# Binder substitutions on a cyclic nucleotide-binding domain

The target was a cyclic nucleotide-binding domain-containing protein from an unclassified member of the Chloroflexota. Domains of this family typically sense small messengers such as cyclic AMP.

Target sequence: MAYEETLASVPLFSRLERSDLARLGKVVVPRKYPKGETIVQEGEQAVAFYVVVSGKVAVTKGGKTLNTMKPGGFFGDMALLDGYPRSASVSAVEDTECLVMTRWDFTAELRTNPTIALAMLPVLCKRIRELEGEEVR

The binder was a 78-residue helical miniprotein.

Starting design: GEEEEEEAEKAEAERLWEAFSARADEWSDEVAELLERARRRRSPRAAARLFRIFDFFSEVLPEDVLEEAAAEILAGIQ

Structure prediction before any mutation:
Amino acid sequence: MAYEETLASVPLFSRLERSDLARLGKVVVPRKYPKGETIVQEGEQAVAFYVVVSGKVAVTKGGKTLNTMKPGGFFGDMALLDGYPRSASVSAVEDTECLVMTRWDFTAELRTNPTIALAMLPVLCKRIRELEGEEVR
Amino acid sequence: GEEEEEEAEKAEAERLWEAFSARADEWSDEVAELLERARRRRSPRAAARLFRIFDFFSEVLPEDVLEEAAAEILAGIQ
Repeated sequence: MAYEETLASVPLFSRLERSDLARLGKVVVPRKYPKGETIVQEGEQAVAFYVVVSGKVAVTKGGKTLNTMKPGGFFGDMALLDGYPRSASVSAVEDTECLVMTRWDFTAELRTNPTIALAMLPVLCKRIRELEGEEVR
Repeated sequence: GEEEEEEAEKAEAERLWEAFSARADEWSDEVAELLERARRRRSPRAAARLFRIFDFFSEVLPEDVLEEAAAEILAGIQ
């Protein structure tokens, strides 16, 4: 199963070499969510990252839908690094399948192969600069 | 709302900075410079995000890899 291609589409992992993507691909778990199921709940401790493989999800905060995501969409990627509580809920608006990577599995992989962290740095730096741009304005 | 979140983010950044400062003997000059620049030059939100990322990496990465990471981040967020 070529989970590597799905992971490669995630910006945080887009600079990883193929061997590193294959390593991460071995620790993701496919999960199915029936229509209407809550996948992550606003305010809960963030313990996993998700990539939508099929179906569709809605991002909701305070009961209002902020966004929807189709296959290729992802959420919770920063939770792998900081583990902060979810800022929004995500639920399946139709039968949905996601690839799921827990923070624990990701951390274990980094301890075995720390150069993965170095490949993620350009993306992280870009995100920090984007936050700075918002603040400066 | 937003004021409470911004103050919470600023408090978090200060707390993380104090924790990193208490571990100063563990940091190379490059890592220390990165953290100080982030504290001085970034918004509380960006600083908190950077400190959280470094807190995570300091727990999982060897020191030489962490130093390389710090140097790359300094170059990238000048």

Everything below, structures and outcomes alike, was computed by comparing predicted interfaces; nothing was measured.

In its modelled pose, the starting design sat mainly against the target's helices. Helix 3 of the binder carried much of the interface. Its Arg49 paired with target Asp82, its Arg52 lay against target Asp82 and Tyr84, and its Ile53, Phe56 and Phe57 met a greasy surface that included target Leu81, Leu110 and Leu124. Leu61 and Pro62, in the loop after helix 3, rested near target Pro114. Helix 4 continued along target Leu118, Leu121 and Cys125. At the other edge, the loop residue Arg42 formed a salt bridge with target Glu132.

Each candidate below was built from the incumbent, the best design up to that point, and compared with it.

## 1. R52Y/I73V

This candidate changed Arg52 in helix 3 and Ile73 in helix 4. It was predicted to bind more weakly, so the incumbent stayed. Arg52 had lain against target Asp82 and Tyr84, and Ile73 against target Leu121 and Cys125. The new pose was too uncertain to show what replaced those contacts. Tyrosine lacks the positive charge that suits Asp82, which may have contributed.

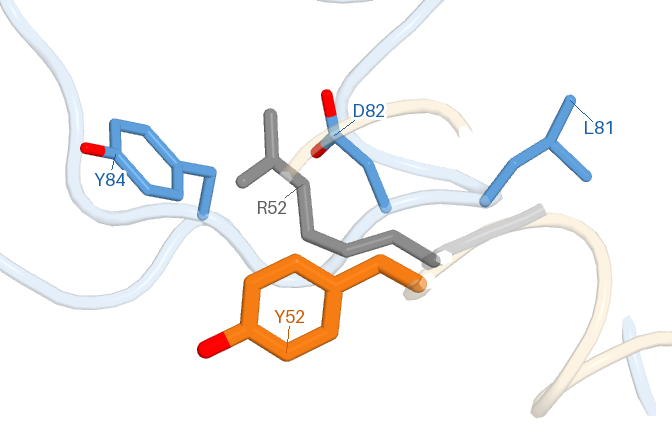
Close-up of R52Y near target Leu81, Asp82 and Tyr84, with the old side chain gray, the new one orange and the target's residues blue. Each close-up shows one of several predicted models, with close polar atoms joined by dashes; some don't hold up in repeat predictions, and the text doesn't count them.

## 2. R42Q/L61N

Here the substitutions fell in two loops, at Arg42 and Leu61. Predicted binding was reduced, and the incumbent was kept. Arg42 had formed a salt bridge with target Glu132, while Leu61 had nestled against target Pro114 and Ala117. The candidate's own contacts could not be read reliably. One plausible reason is that both changes worked against their surroundings: glutamine is uncharged beside an acid, and asparagine is polar beside nonpolar residues.

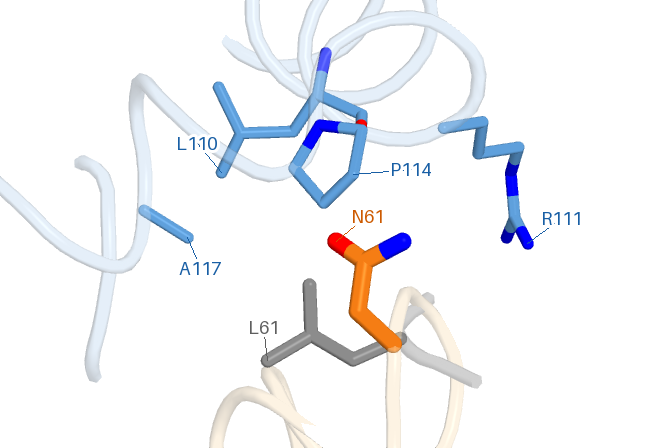
Close-up of L61N with target Leu110, Arg111, Pro114 and Ala117.

## 3. L50H/P62H

Histidine replaced Leu50 in helix 3 and Pro62 in the following loop. Predicted affinity decreased, leaving the incumbent in place. Leu50 had touched target Ile128, and Pro62 had touched target Pro114. No dependable arrangement emerged for either histidine. Both original residues faced nonpolar neighbors, so the added polarity probably fitted poorly.

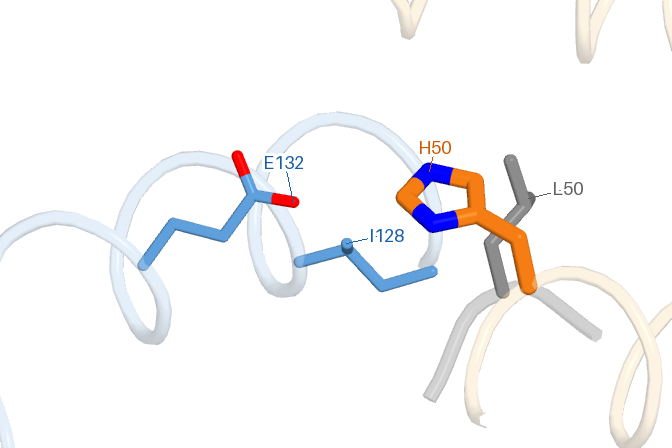
Close-up of L50H with target Ile128 and Glu132.

## 4. V65F/I73K

Both substitutions were in helix 4, one enlarging Val65 and the other giving Ile73 a charge. The candidate was predicted to bind more weakly and was not carried forward. Val65 had met target Pro114 and Leu118; Ile73 had met target Leu121 and Cys125. With the new pose unresolved, the two effects could not be separated, though a lysine charge would be expected to suit that nonpolar patch badly.

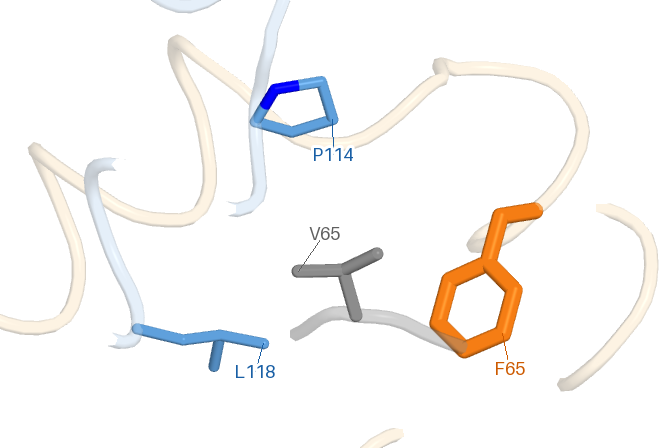
Close-up of V65F near target Pro114 and Leu118, with the variant laid onto the earlier design's pose.

## 5. R52L/L61K

This pair removed a charge at position 52 in helix 3 and added one at position 61 in the loop. The combination was predicted to weaken binding, so the incumbent remained. Arg52 had lain by target Asp82 and Tyr84, and Leu61 by target Pro114 and Ala117. The modelled contacts of the replacements were not trustworthy. Charge may have been the problem at both sites: lost beside an acid, gained beside nonpolar residues.

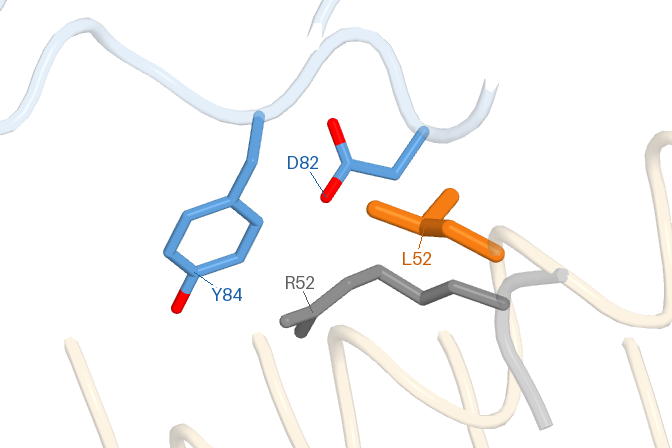
Close-up of R52L with target Asp82 and Tyr84.

## 6. P62I/V65I

Isoleucine took the place of Pro62 in the loop and Val65 at the start of helix 4's contact surface. Predicted binding was again reduced, and the incumbent held. Both original residues had touched target Pro114, and Val65 had also reached target Leu118. The replacements were nonpolar too, so a change in polarity does not account for the result. Without a clear pose, the contacts offered no explanation.

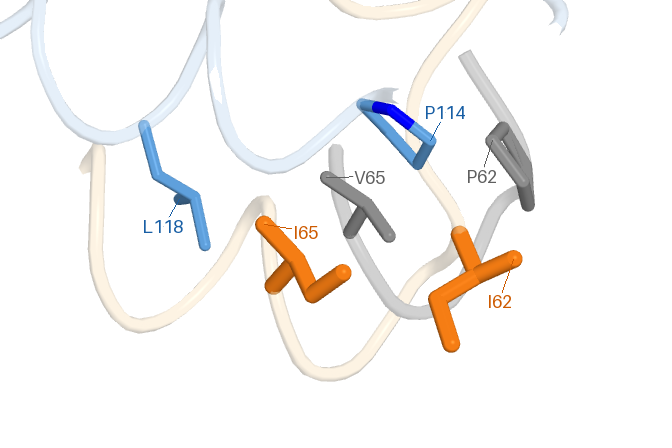
Close-up of V65I and P62I with target Pro114 and Leu118.

## 7. E72R/I77L

Two helix 4 positions changed: Glu72 became arginine, and Ile77 became leucine. The candidate was predicted to bind much more tightly, and it became the new incumbent. Glu72 had touched target Leu121; Arg72 reached both Leu118 and Leu121. Ile77 had made only slight contact with target Cys125, Ile128 and Arg129, whereas Leu77 settled against Cys125 and Ile128. The longer arginine side chain may have covered more of the leucine surface, but the pair was tested together, so neither substitution can claim the gain.

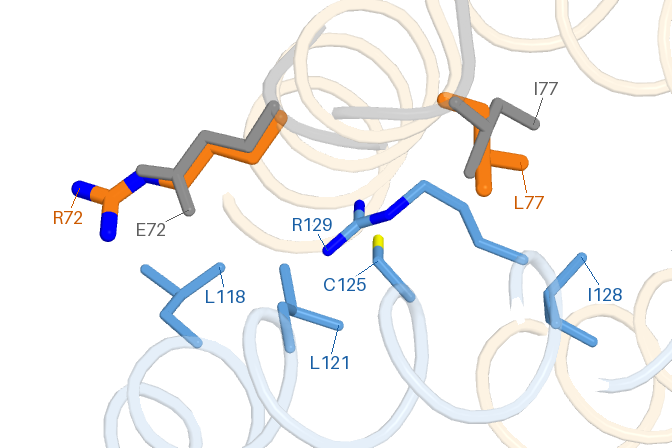
Close-up of E72R and I77L with target Leu118, Leu121, Cys125, Ile128 and Arg129.

## 8. R45L/F56I

These substitutions altered two helix 3 residues, Arg45 and Phe56. Predicted affinity decreased sharply, so the incumbent was retained. Arg45 had rested on target Leu131. Phe56 had occupied a nonpolar area formed by target Leu81, Phe106 and Leu110. The new contacts were unclear, but isoleucine is smaller than phenylalanine and has no aromatic ring, which may have left that area less well filled. The share due to R45L remained unknown.

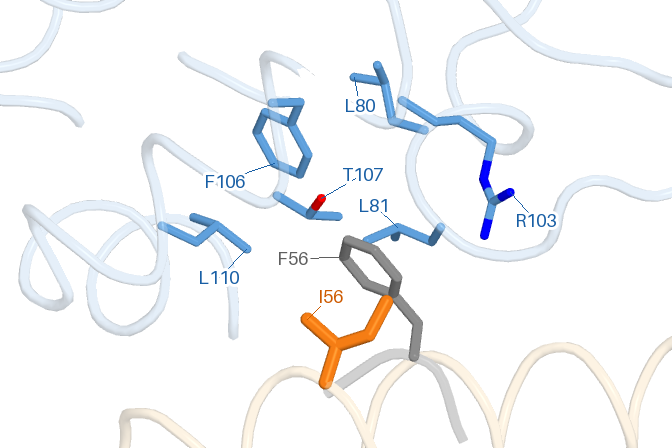
Close-up of F56I with target Leu80, Leu81, Arg103, Phe106, Thr107 and Leu110.

## 9. V65F

This candidate tested phenylalanine at helix 4 position 65 on its own. It was predicted to bind far more weakly, and the incumbent stayed. Phe65 still touched target Pro114 and Leu118, just as Val65 had. Elsewhere, Arg72 gained a hydrogen bond to the backbone of target Leu118, but Arg45 lost target Leu131, and Leu77 exchanged Ile128 for Arg129. Phenylalanine's extra bulk may have disturbed the fit even though the local contacts survived.

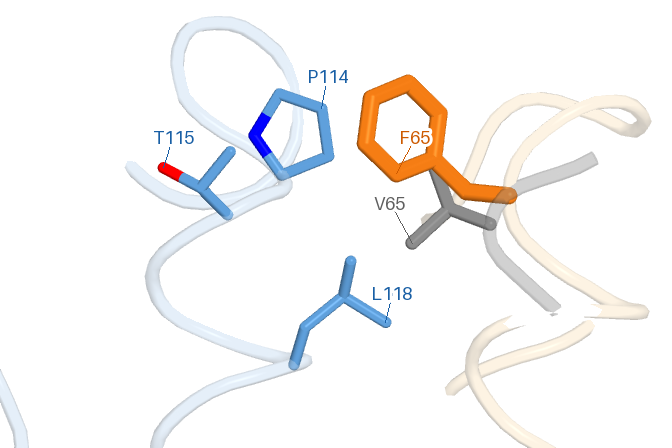
Close-up of V65F with target Pro114, Thr115 and Leu118.

## 10. V60P/L61R

Val60 near the end of helix 3 became proline, and its loop neighbor Leu61 became arginine. Predicted binding was greatly reduced, leaving the incumbent unchanged. Val60 had touched target Leu110 and Arg111, and Leu61 had touched target Pro114 and Ala117. The replacement contacts could not be assigned. Arginine put a charge where a nonpolar side chain had been, a likely handicap, though the effect of proline could not be judged separately.

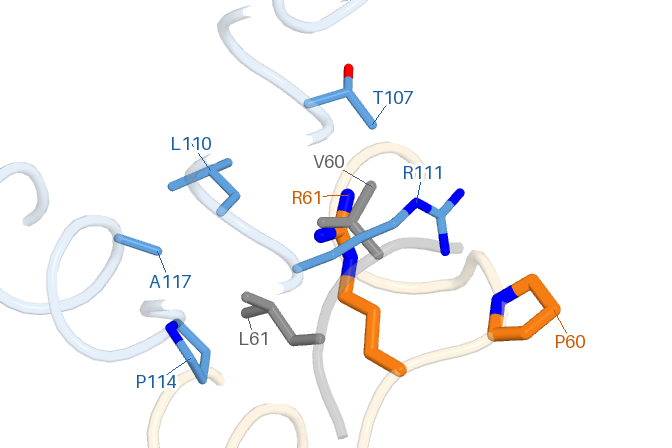
Close-up of L61R and V60P near target Thr107, Leu110, Arg111, Pro114 and Ala117, with the variant laid onto the earlier design's pose.

## 11. F54I

Position 54 was in helix 3, where phenylalanine gave way to isoleucine. Predicted affinity increased, and this candidate became the incumbent. Neither side chain made a lasting contact with the target, so the interface did not explain the improvement. Any benefit was presumably indirect.

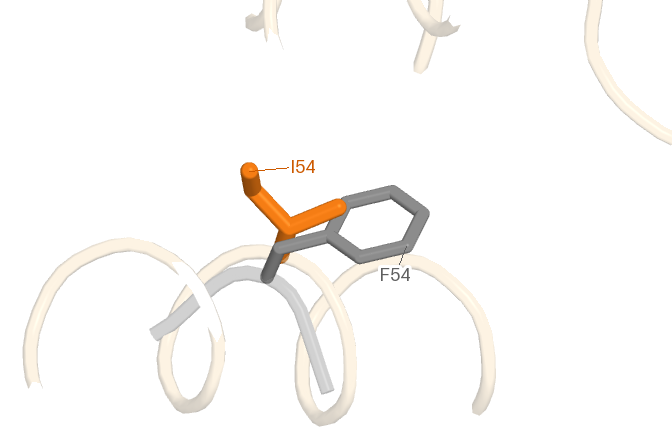
Close-up of F54I, with no target residue close enough to be drawn.

## 12. L50E

In this single substitution, helix 3 residue Leu50 became glutamate. The candidate was predicted to bind much more weakly, so the incumbent was kept. Leu50 had lain on target Ile128. Glu50 instead formed a salt bridge with target Arg129, but it also came close to the like-charged Glu132. Ile53 gained Ile128 and Ala69 gained Leu121, while Phe57 and Arg72 each lost a leucine contact and Ile73 lost Cys125. Repulsion from Glu132 may have helped cancel the value of the new salt bridge.

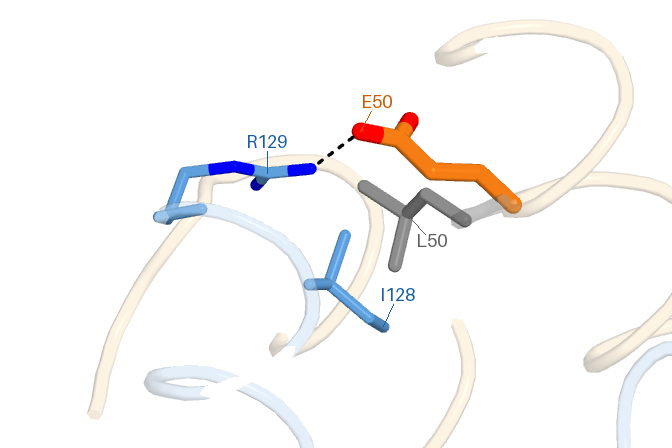
Close-up of L50E with target Ile128 and Arg129.

## 13. R42A

Alanine replaced Arg42, the loop residue near the target's acidic edge. This was predicted to weaken binding strongly, and the incumbent remained. Arg42 had by then made only light contact with target Glu132, and Ala42 rested against that same residue. Phe57, farther away, lost target Leu121. The missing positive charge beside an acidic residue is a reasonable, though unproven, explanation.

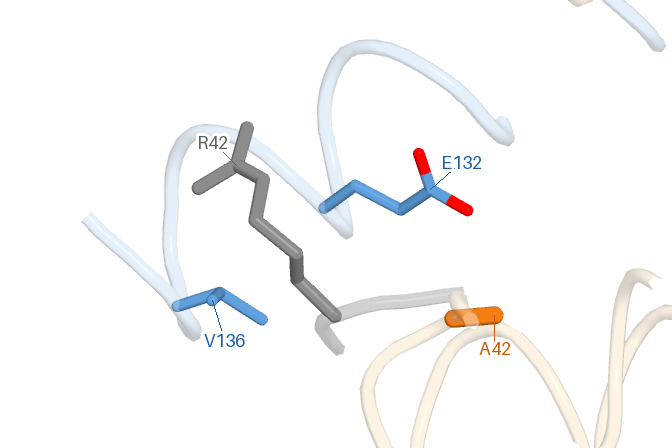
Close-up of R42A with target Glu132 and Val136.

## 14. L16Y/R41S

One substitution lay in helix 1, at Leu16, and the other in the loop before helix 3, at Arg41. The candidate was predicted to bind more tightly and became the incumbent. Position 16 had no lasting target contact before or after. Arg41 had only grazed target Glu132, whereas Ser41 formed a hydrogen bond with it. Glu9 also gained a hydrogen bond to target Tyr84, Arg37 a salt bridge with Glu132, and Ala46 contact with Leu131. The small, polar serine may have suited Glu132, but the contribution of tyrosine was not isolated.

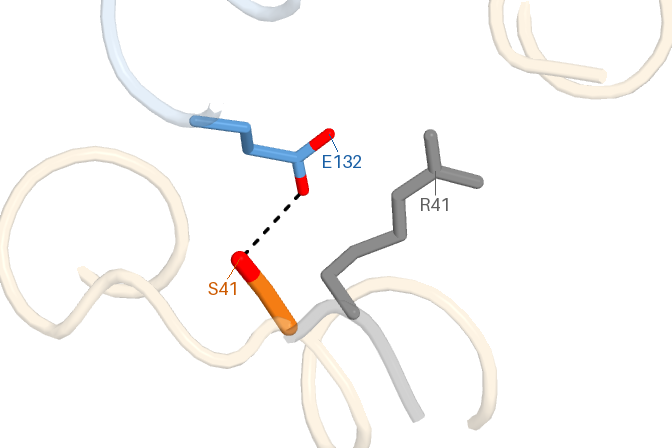
Close-up of R41S with target Glu132.

## 15. R49L/G76A

Helix 3 lost the charge of Arg49, while helix 4 exchanged Gly76 for alanine. Predicted binding was reduced, so the incumbent stayed. Arg49 had paired with target Asp82 and touched Tyr84 and Leu131. Leu49 turned to Met78, Arg127, Ile128 and Leu131. Ala76 kept its backbone hydrogen bond to Arg129 and added contact with Cys125. Glu9 and Arg52 lost their hydrogen bonds around Asp82 to Tyr84. Loss of the charge pairing with Asp82 probably outweighed the new nonpolar contacts.

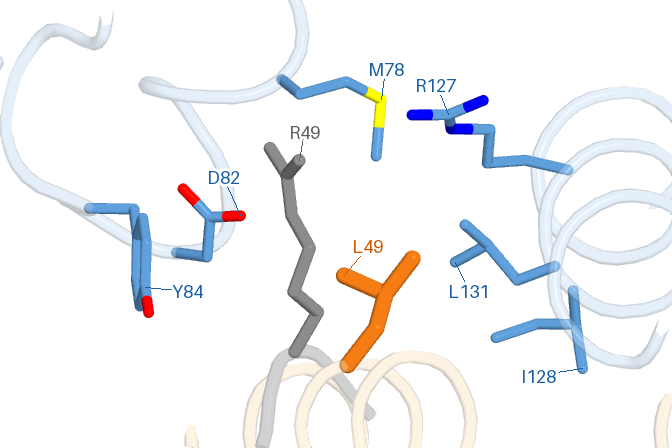
Close-up of R49L with target Met78, Asp82, Tyr84, Arg127, Ile128 and Leu131.

## 16. R49N

This time Arg49 alone was changed, to the polar but uncharged asparagine. Predicted affinity fell steeply, and the incumbent was retained. Asn49 kept target Leu131 but lost the salt bridge with Asp82 and the contact with Tyr84. Glu9 and Arg52 again lost their hydrogen bonds in this region, although Glu12 touched Tyr84 and Ser43 bonded to the backbone of Leu131. Polarity without positive charge was apparently not enough here.

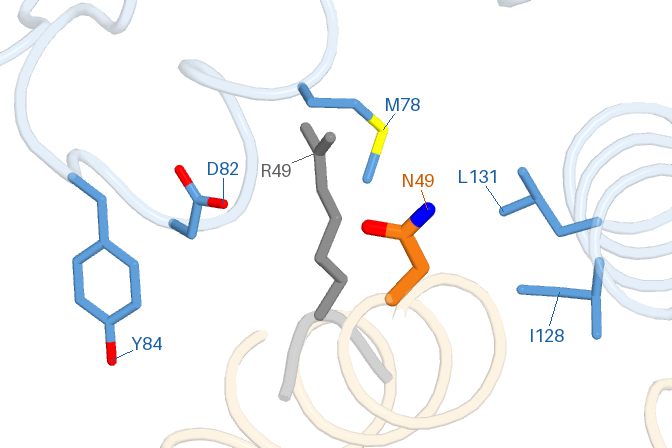
Close-up of R49N with target Met78, Asp82, Tyr84, Ile128 and Leu131.

## 17. R42L/A69S

The substitutions placed leucine at loop position 42 and serine at helix 4 position 69. The candidate was predicted to bind more weakly and did not replace the incumbent. Arg42 had brushed target Glu135; Leu42 lay against Ile128 and Glu132. Ser69 touched Leu121 more firmly than Ala69 had. Ser43 gained hydrogen bonds to Glu132, but those from Arg37 and Ser41 to that residue disappeared. Removing a positive charge from this acidic edge may have hurt, though A69S could also have contributed.

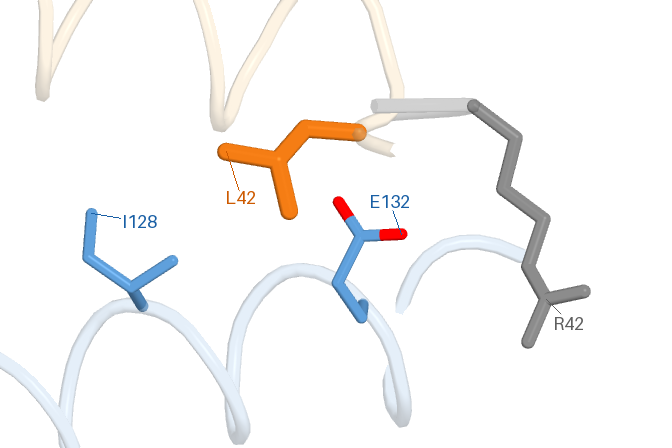
Close-up of R42L with target Ile128 and Glu132, with the old binder laid onto the new pose.

## The best design

The best design was the incumbent from candidate 14, which combined E72R, I77L, F54I, L16Y and R41S. It was predicted to bind far more tightly than the starting design, through a confidently modelled interface.

Final design: GEEEEEEAEKAEAERYWEAFSARADEWSDEVAELLERARRSRSPRAAARLFRIIDFFSEVLPEDVLEEAAARILAGLQ

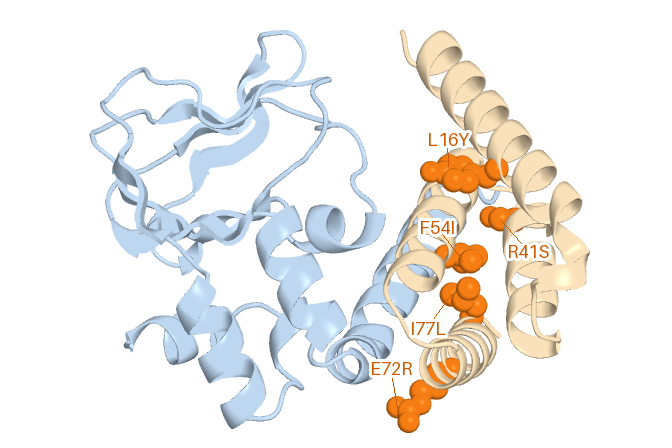
The whole final complex, with the target pale blue, the binder pale orange and the side chains that differ from the start shown as orange spheres.

## What this target wanted from a binder

The predictions favored a positive charge facing target Asp82. Arg49 was the clearest case: asparagine alone was much worse, and leucine also lost ground in a pair. Arg52 probably belonged to the same feature, but it was changed only alongside other residues.

Near target Glu132 and Glu135, the predictions favored keeping Arg42. Alanine alone was far worse, and glutamine and leucine fared poorly in pairs. Serine at position 41 was compatible with this edge, so not every residue there needed a charge.

Along the greasy surface, the predictions favored nonpolar side chains of the right size. Leu50 did not tolerate glutamate, and Val65 did not tolerate the larger phenylalanine. Phe56, Val60, Leu61, Pro62 and Ile73 were also best left alone, with less certainty because their substitutions were always paired. Ile53 and Phe57 contacted this surface but were never tested.

On helix 4, Arg72 with Leu77 was a favorable pair. Ile54 helped without touching the target, a reminder that contacts do not explain every gain. The main things to avoid were losing positive charge beside the acids, placing charge against the nonpolar surface, and assuming that a preserved contact meant preserved affinity.